Substitutions in a minibinder against a Streptomyces lactonase family protein

The starting design is a 93-residue minibinder that lays its third strand alongside a strand of the target, a beta-propeller fold lactonase family protein from Streptomyces. Every structure and binding outcome here is a computed prediction, and none has been measured.

Target sequence: MSTEPRTRGGRRSPRAYIGSFTSAGGLGVLTAAVDEESGALTVLGGADDVPDPSYLALSPGGDTLYAVSERPEGAVAAYRVTGDRPELTGPPVAVGGGPTHLCLHAGHALTADHGSGSVTAVPLRPDGTLAARGTAAWV

Starting binder: MSTDDYDIEIEEVVAPPDEDEDDDDDDDDRALAIVKVRPKDPDSKEPVFQFSILFDNPGLPKEFDPDKADDDHDDLIELAVRKQLRRLRRRRR

Predicted starting complex, target first:
């Protein structure tokens, strides 16, 4: 549970999100506060329950963070990030192998699955959570 | 560990536009970078450490000086973040 609310009045508190390769000793997905004066980061929390979260995207409202799992059995995960610790909103959704890039478009999370040579589109629910199935197209 | 022992390469990635996010200043406050941290010593067996960082910074600090940043936060991730934040502010101005 977060003890520090986001700023009201049209401006959120500055944050950074970090994704790293857990297979290489990285800490997974981290949230950090950004000091507006100095630029210093303070880690607020983290989650290491999805392997190799190497690439990130953030919902328009800033409430949901998406990360690929850059593994041969690739996945995309969605985290609620309104508090200090990223919290999975549900099980990761399978995509193609080795997803390296991710964007949000037309109500979908789109992954570029470099290992399998595909693009996978995973529908988003209105609350930003992932639907259980994605549709892949091979390139 | 000293940050002087590493080369830090930053590839700034412009986030794709959101669906329907077209009338709010918040779009200009997001950036994603891929950061690679490599030992300067060519004989080092340390792997390249890679991470991504996504800033959701709806306000830029009025003044950012990386030399005034808290030295107790000298890990490689924080150094790379400070450099990326500095680059983003130069681009916006």
């Amino acid at each position: 549970m977060s003890t520090e609310p986001r700023t009201r009045g049209g401006r959120r508190s500055p944050r950074a999100y970090i994704g790293s390769f857990t297979s290489a000793g990285g800490l997974g997905v981290l949230t950090a506060a950004v000091d507006e004066e100095s630029g210093a980061l303070t880690v607020l929390g983290g989650a290491d329950d999805v392997p190799d979260p190497s690439y990130l995207a953030l919902s328009p409202g800033g409430d949901t963070l998406y990360a690929v799992s850059e593994r041969p059995e690739g996945a995309v995960a969605a985290y609620r990030v309104t508090g200090d610790r990223p919290e999975l909103t549900g099980p990761p959704v399978a995509v193609g192998g080795g997803p390296t890039h991710l964007c949000l478009h037309a109500g979908h999370a789109l992954t570029a699955d470099h290992g399998s040579g595909s693009v996978t589109a995973v529908p988003l629910r209105p609350d930003g959570t992932l639907a259980a199935r994605g549709t892949a197209a091979w390139v | 560990m000293s940050t002087d022992d590493y080369d830090i390469e930053i590839e700034e990635v412009v986030a794709p536009p959101d669906e329907d996010e077209d009338d709010d200043d918040d779009d200009d406050d997001r950036a994603l970078a891929i950061v690679k941290v490599r030992p300067k010593d060519p004989d080092s067996k340390e792997p390249v450490f890679q991470f991504s960082i996504l800033f959701d910074n709806p306000g830029l600090p009025k003044e950012f000086d990386p030399d005034k940043a808290d030295d107790d936060h000298d890990d490689l991730i924080e150094l790379a973040v400070r450099k990326q934040l500095r680059r983003l502010r130069r681009r916006r101005r």

Binder Ser52, Leu54 and Asp56 pair backbone to backbone with target Gly19, Tyr17 and Arg15. Binder Leu32 and Ile34 rest on target Tyr55, and binder Arg30 reaches the target backbone from Leu58 to Pro60. The binder's second helix also meets the target. Each variant is built on, and compared with, the best design so far, called the template.

The first variant combines Asp27Glu, Ala31Val and Phe49Gln. Of the old residues, only Phe49 has a steady contact, with target Gly26. The predicted binding call is improved. Gln49 hydrogen bonds to the backbone of target Ala24, and binder Pro47 settles against the same residue, while Glu27 and Val31 stay clear. An amide may suit this loop's exposed backbone better than a ring, though its effect is not isolated. This becomes the template.

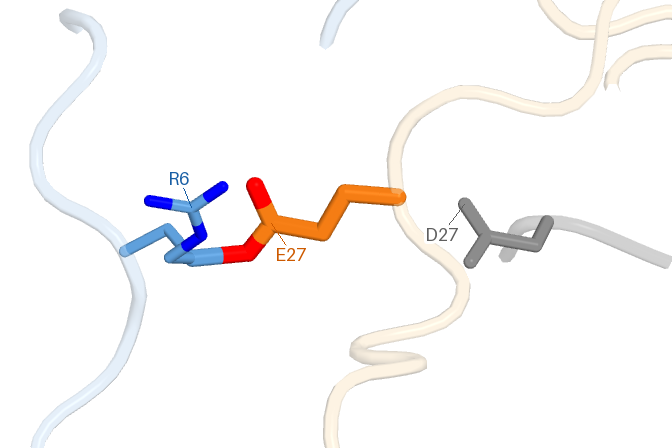
Asp27Glu near target Arg6, with the old binder laid onto the new pose, the old side chain gray, the new one orange and target residues blue. These views use one predicted model apiece and draw its polar contacts as dashes; the discussion ignores those that don't recur across predictions.

Next come His73Phe and Leu88Ile, both in the second helix. His73 has no steady contact, and Leu88 lies against target Leu27. The pair is predicted to be favorable. Phe73 stays off the target, but Ile88 covers target Gly25, Gly26 and Leu27, perhaps because its branched shape fits the glycine-rich loop. Binder Gln49 moves its hydrogen bond to target Phe21, and binder Gln50 pairs with that residue's backbone. Both substitutions are carried forward.

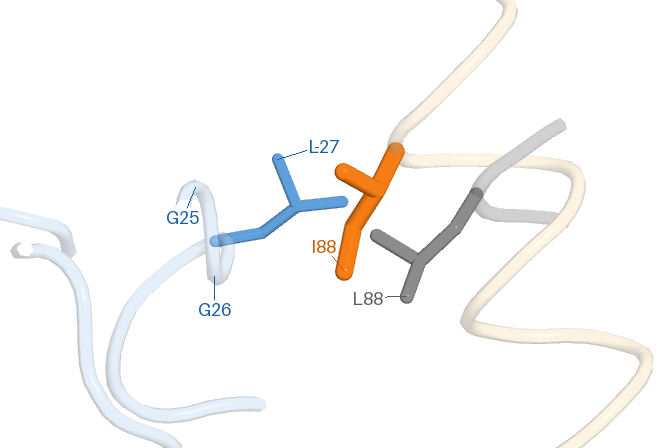
Leu88Ile with target Gly25, Gly26 and Leu27.

Another variant carries Asp20Pro, Val48Glu, Gln49Thr and Phe51Tyr. Asp20 is free of the target, Val48 grazes target Phe21 and Ala24, Gln49 engages both, and Phe51 sits on target Ser20. Per the model, binding moves downward. Pro20 and Glu48 make no steady contact, and Tyr51 still meets Ser20. Thr49 only brushes the loop and may be too short to replace glutamine's hydrogen bond. The template stays.

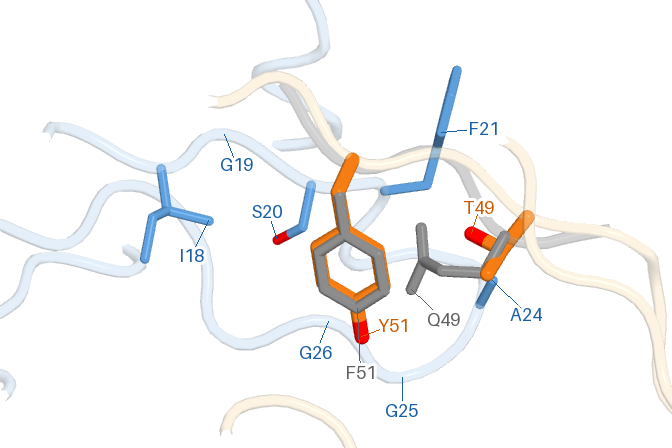
Gln49Thr and Phe51Tyr with target Ser20, Phe21 and Ala24.

Asp26Tyr and Gln49Val replace a salt bridge partner of target Arg11 and the amide that bonds to target Phe21. They probably leave the binder holding less tightly. Tyr26 lies on target Pro60, and Val49 loses touch with the target. Neither can supply the old polar interaction, so either could be responsible.

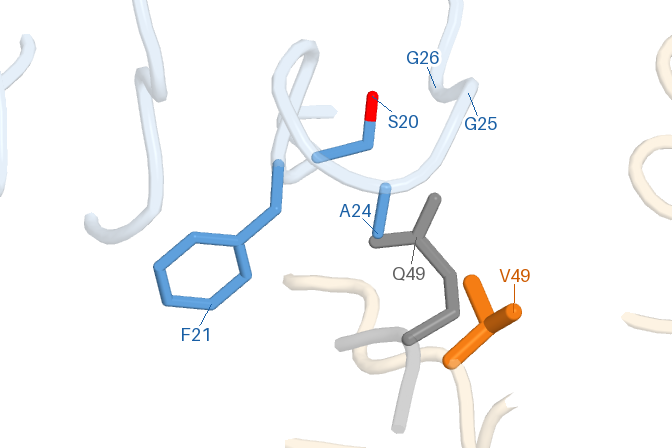
Gln49Val with target Phe21 and Ala24.

Asp20Thr, Arg30Gln and Gln50Glu come together. Asp20 has no partner, Arg30 hydrogen bonds to the backbone of target Leu58, Ser59 and Pro60, and Gln50 bonds to the backbone of target Phe21 and Ser54. The computed call is weakened. Thr20 remains free, while Gln30 and Glu50 keep only packing, on target Leu58 and Phe21 respectively. Arginine's long, donor-rich side chain likely serves a run of backbone carbonyls better than glutamine does.

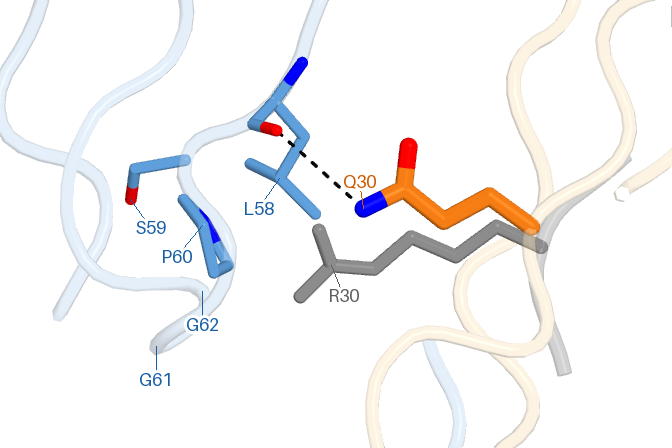
Arg30Gln with target Leu58, Ser59 and Pro60.

The following variant has Glu19Ala, Phe51Tyr and Arg91Lys. Glu19 makes no steady contact, Phe51 rests on target Ser20, and Arg91 on target Leu27. The modelled effect is unfavorable. Ala19 is also free and Tyr51 keeps its contact, but Lys91 hardly reaches Leu27. The binder's hydrogen bonds to target Phe21 also go. Lysine may cover leucine less well than arginine's flat tip, although the added hydroxyl at 51 is another candidate.

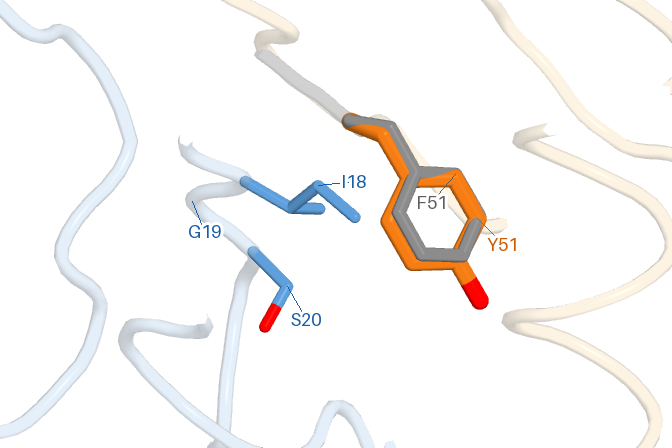
Phe51Tyr with target Ile18, Gly19 and Ser20.

Arg30Glu, Gln50Arg, Pro58Ala and Arg87Ile are tried together. Arg30 and Gln50 hold their backbone hydrogen bonds, Pro58 grazes target Arg12 and Pro14, and Arg87 lies across target Leu27 and Val43. Predicted binding drops. Glu30 scarcely contacts the target, Arg50 only packs on target Phe21, Ala58 is free, and Ile87 keeps Leu27 alone. A carboxylate cannot donate hydrogen bonds to carbonyls, which plausibly explains part of the loss.

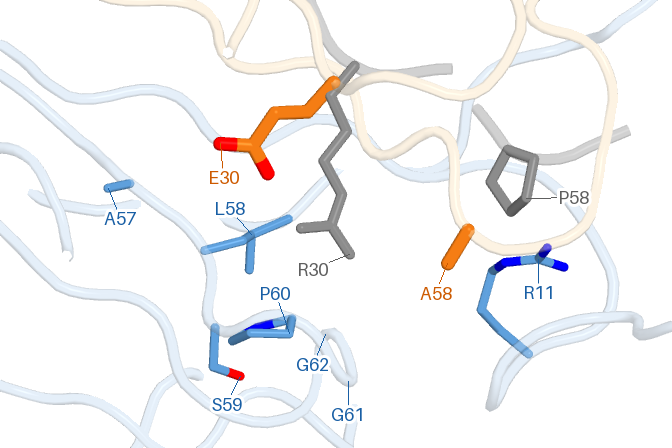
Arg30Glu and Pro58Ala with target Arg11 and the stretch from Ala57 to Gly62.

Gln50Leu, Lys83Ile and Gln84Met replace polar residues with nonpolar ones. Gln50 bonds to target Phe21 and Ser54, Lys83 to the backbone of target Leu41, and Gln84 packs on target Ile18. The binder probably holds about as tightly as before. Leu50 and Ile83 give up the hydrogen bonds, while Met84 touches both Ile18 and Leu30 of the target. Extra nonpolar packing may offset the lost bonds. The template is unchanged.

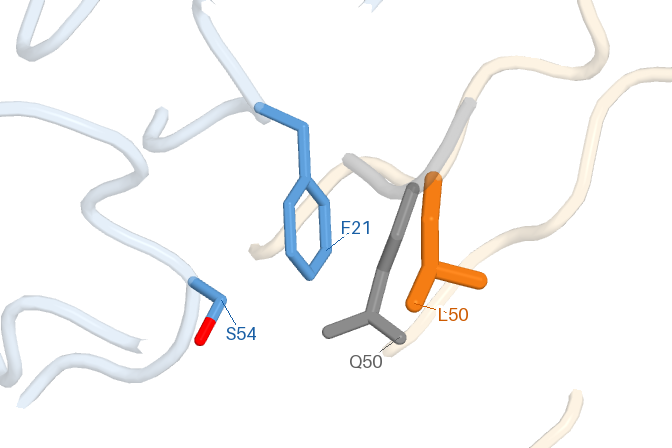
Gln50Leu with target Phe21 and Ser54.

Gln50Glu is then paired with Phe55Tyr, altering the contacts with target Phe21 and Ser54 and a ring that rests on target Ala16. The predicted call is weakened. Tyr55 keeps Ala16 and adds target Leu41, but Glu50 again packs on Phe21 without the hydrogen bonds. A negative charge may be poorly accommodated here.

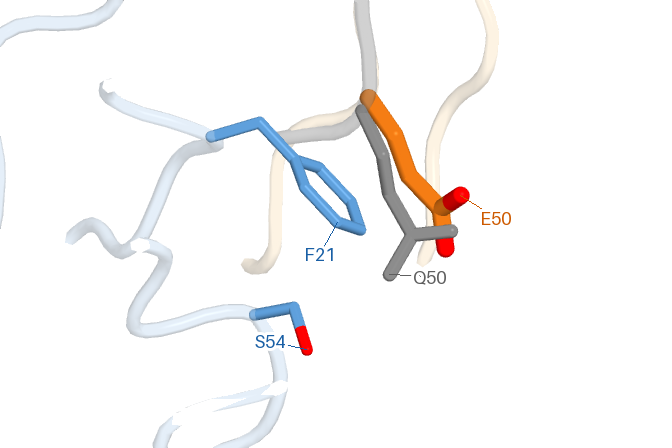
Gln50Glu with target Phe21 and Ser54.

The next set is Asp20Leu, Asp26Tyr and Ile88Leu. Asp20 is free, Asp26 pairs with target Arg11, and Ile88 covers target Gly25 to Leu27. The prediction is unfavorable. Leu20 and Tyr26 make no steady contact, and Leu88 no longer reaches Gly25. The result fits a preference for isoleucine at 88, but the missing salt bridge could also account for it.

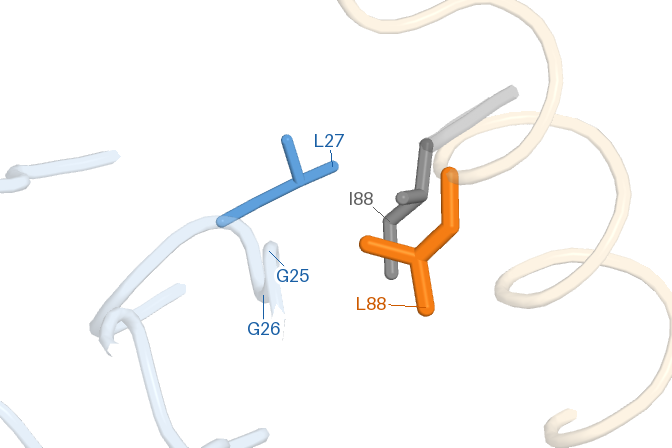
Ile88Leu with target Gly25, Gly26 and Leu27.

Gln50Asn, Phe55Tyr, Pro58Ala and Gly59Ala span the third strand and the loop after it. Gln50 bonds to target Phe21 and Ser54, Phe55 rests on target Ala16, Pro58 grazes target Arg12 and Pro14, and Gly59 has no steady contact. Per the model, binding moves upward. Asn50 retains the backbone pairing with Phe21, Tyr55 adds target Val34, Ala58 is free, and Ala59 packs on Pro14 and Val34. Better coverage of this nonpolar patch is a plausible cause. Tyr55 and Ala58 have each appeared in a variant predicted to be weaker, so credit cannot be assigned singly. All four enter the template.

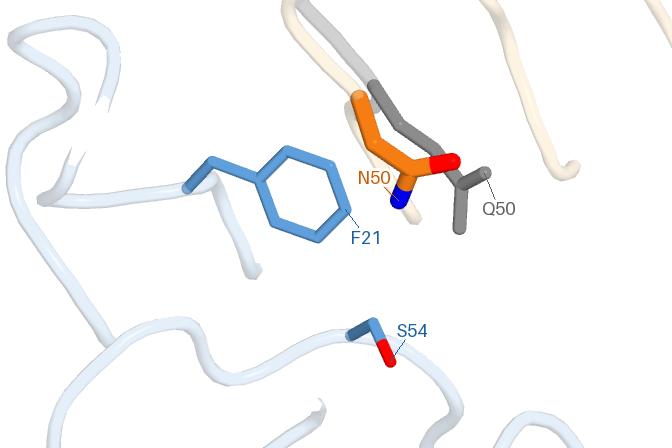
Gln50Asn with target Phe21 and Ser54.

Leu76Gly and Ala80Leu alter helix residues that sit on target Gly39 and Leu41, respectively. They probably leave the binder holding far less tightly. Gly76 barely reaches the target, while Leu80 contacts target Ile18 as well as Leu41. Binder Glu12 loses its hydrogen bond to target His101. Glycine removes packing and tends to destabilize helices, and the larger residue at 80 may crowd the interface.

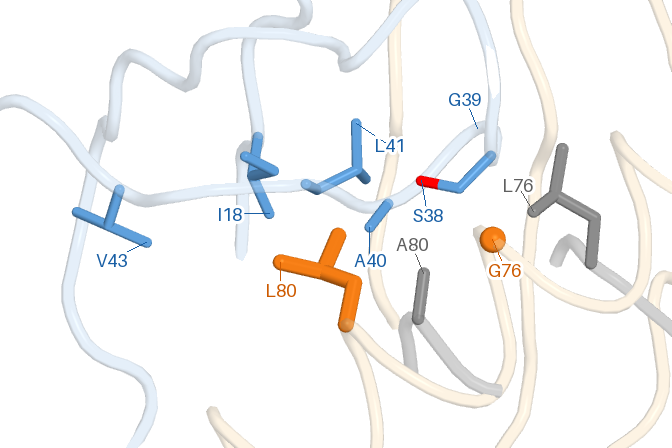
Ala80Leu and Leu76Gly with target Ile18, Gly39 and Leu41.

Another variant brings Ile34Thr, Glu63Asp and Lys83Trp. Ile34 rests on target Tyr55, Glu63 grazes target Glu37, and Lys83 bonds to the backbone of target Leu41. The computed call is greatly weakened. Thr34 keeps its contact, Asp63 has none, and Trp83 trades the hydrogen bond for packing on target Leu30 and Val43. Since Ile83 lost that bond in a variant with no net change, the ring's bulk or the more polar residue at 34 seems a likelier cause.

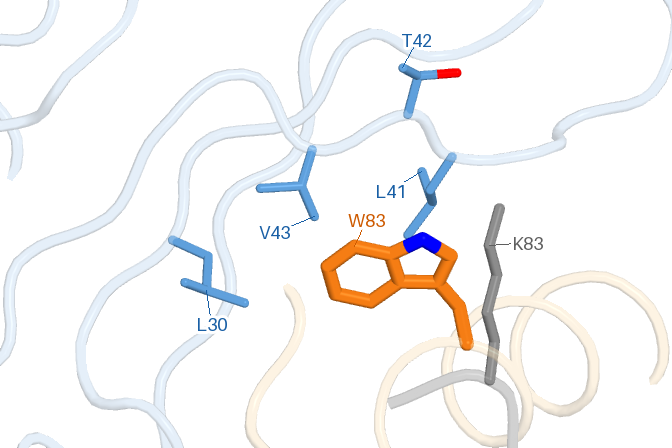
Lys83Trp with target Leu30, Leu41 and Val43.

Asn50Asp, Ile88Pro and Arg91Met change residues that meet target Phe21, the Gly25 to Leu27 loop, and Leu27, respectively. The modelled effect is strongly unfavorable. The binder shifts position, Asp50 loses its backbone pairing, and neither Pro88 nor Met91 holds a contact. Proline probably distorts the helix, and Asp50 puts an acid where glutamate has already accompanied losses.

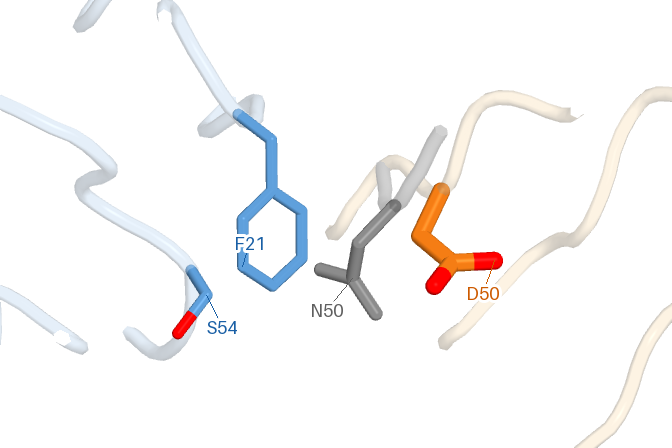
Asn50Asp with target Phe21 and Ser54.

Lys83Tyr and Ile88Val act on the bond to target Leu41 and the cover over target Gly25 to Leu27. Predicted binding falls sharply. Tyr83 lies on target Val43, Val88 has no steady contact, and the binder's hydrogen bonds to target Phe21 disappear. Valine is branched like isoleucine but may be too short, and an aromatic ring at 83 again accompanies a large drop.

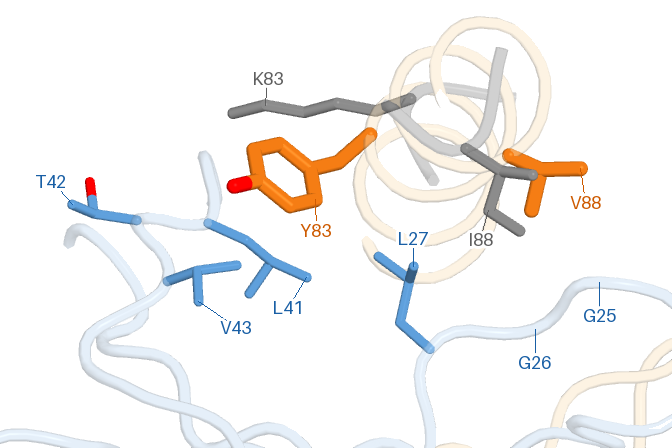
Lys83Tyr and Ile88Val with target Gly25 to Leu27 and Leu41 to Val43.

Asn57Ser and Leu76Gly replace a residue that brushes target Arg11 and one that packs on target Gly39. The binder probably holds less tightly. Neither new residue keeps a steady contact. The loss is smaller than when Gly76 came with Leu80, suggesting that glycine is costly and that Leu80 may have added to the damage.

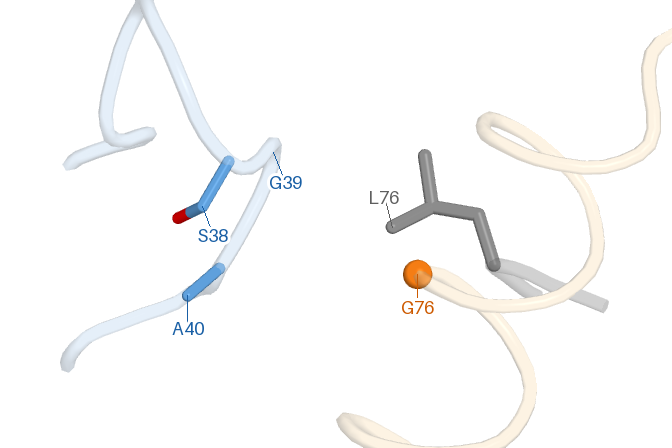
Leu76Gly with target Ser38, Gly39 and Ala40.

Gln49Leu, Phe51Leu, Asn57Thr and Arg87Ile follow. The old residues meet target Phe21 and Ala24, Ser20, Arg11 (lightly), and Leu27 and Val43, in that order. The predicted call is much weakened. Leu49 keeps only Ala24, Leu51 stays on Ser20, Thr57 gains target Pro14 and Val34, and Ile87 keeps only Val43. Binder Ile88 also slips off target Gly26. The combined loosening around the target's Phe21 to Leu27 loop probably outweighs the new packing.

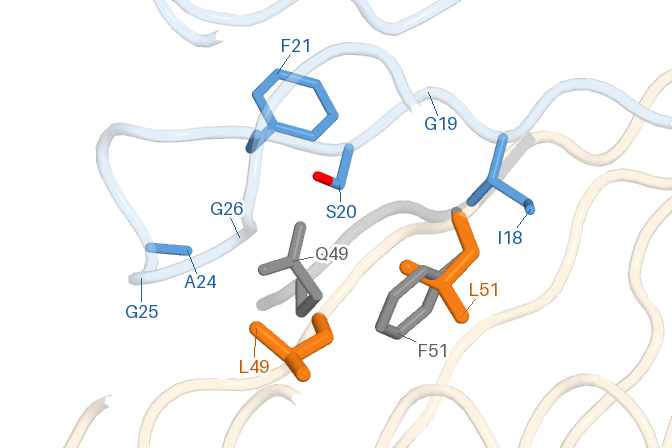
Gln49Leu and Phe51Leu with target Ser20, Phe21 and Ala24.

Asn50Thr, Lys83Tyr and Arg91Gln replace partners of target Phe21, Leu41 and Leu27, respectively. The prediction is strongly unfavorable. Thr50 packs on Phe21 without backbone pairing, Tyr83 again lies on target Val43, and Gln91 still touches Leu27. This large loss occurs with Ile88 intact, adding to the suspicion against a ring at 83.

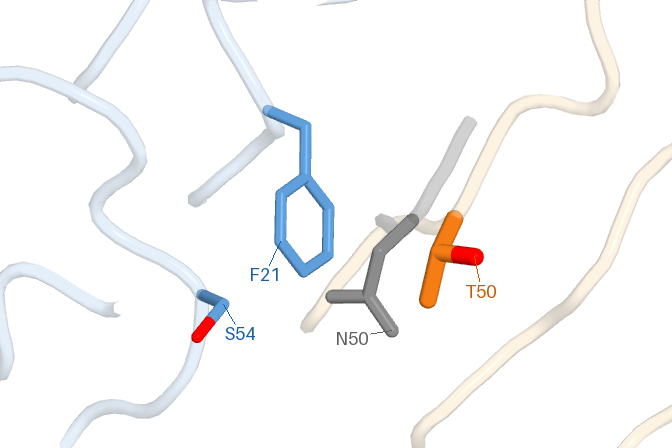
Asn50Thr with target Phe21 and Ser54.

Asn50His, Asp56Asn and Arg91Pro are combined. Asn50 pairs with target Phe21, Asp56 pairs with target Arg15 and packs on target Leu58, and Arg91 rests on target Leu27. Per the model, binding moves far downward. His50 loses the pairing, Pro91 loses contact, and Asn56 keeps both interactions. Proline may fray the helix end, and removing a negative charge near the target's arginines could matter in a way the contacts do not show.

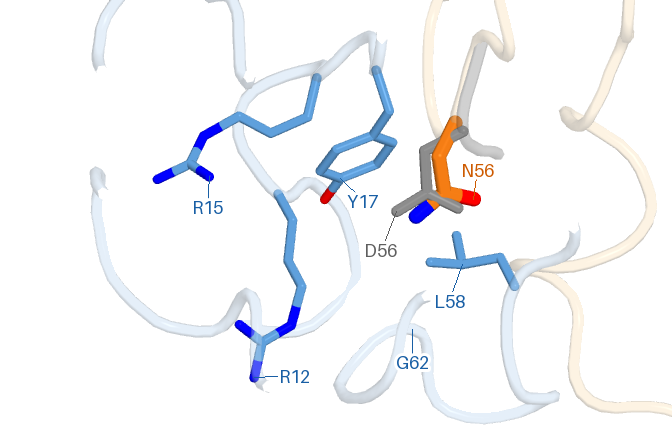
Asp56Asn with target Arg12, Arg15 and Leu58.

The best design overall carries Asp27Glu, Ala31Val, Phe49Gln, Gln50Asn, Phe55Tyr, Pro58Ala, Gly59Ala, His73Phe and Leu88Ile. It is predicted to bind far better than the starting design, with a confidently modelled interface.

Final binder: MSTDDYDIEIEEVVAPPDEDEDDDDDEDDRVLAIVKVRPKDPDSKEPVQNFSILYDNAALPKEFDPDKADDDFDDLIELAVRKQLRRIRRRRR

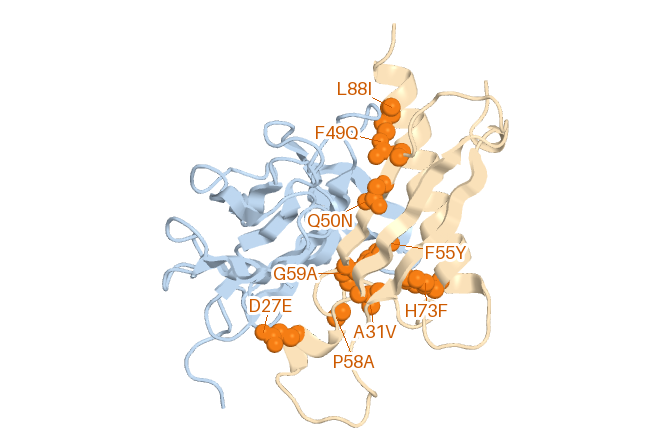
The whole final complex, with the target pale blue, the binder pale orange and side chains that differ from the start as orange spheres.

The predictions favor a binder that pairs its backbone with target Arg15, Tyr17, Gly19 and Phe21, through binder positions 56, 54, 52 and 50. Neutral amides, Gln49 and Asn50, suit the Phe21 end. Binder Phe51 stays on target Ser20, and Tyr55 with Ala59 covers target Pro14, Ala16 and Val34. To the side, the favored designs keep binder Arg30 for the backbone of target Leu58 to Pro60, Asp26 for target Arg11, and nonpolar residues at 32 and 34 for target Tyr55.

Along the binder's second helix, the predictions favor Leu76 on target Gly39, a small Ala80 and a slender Lys83 at target Leu41, Ile88 over target Gly25 to Leu27, and long arginines at 87 and 91 beside Leu27. Because substitutions always came in groups, each preference is an inference. The predictions argue against glycine or proline in this helix, aromatic rings at 83, charged residues at 50, and losing the hydrogen bond donors at 30 and 49.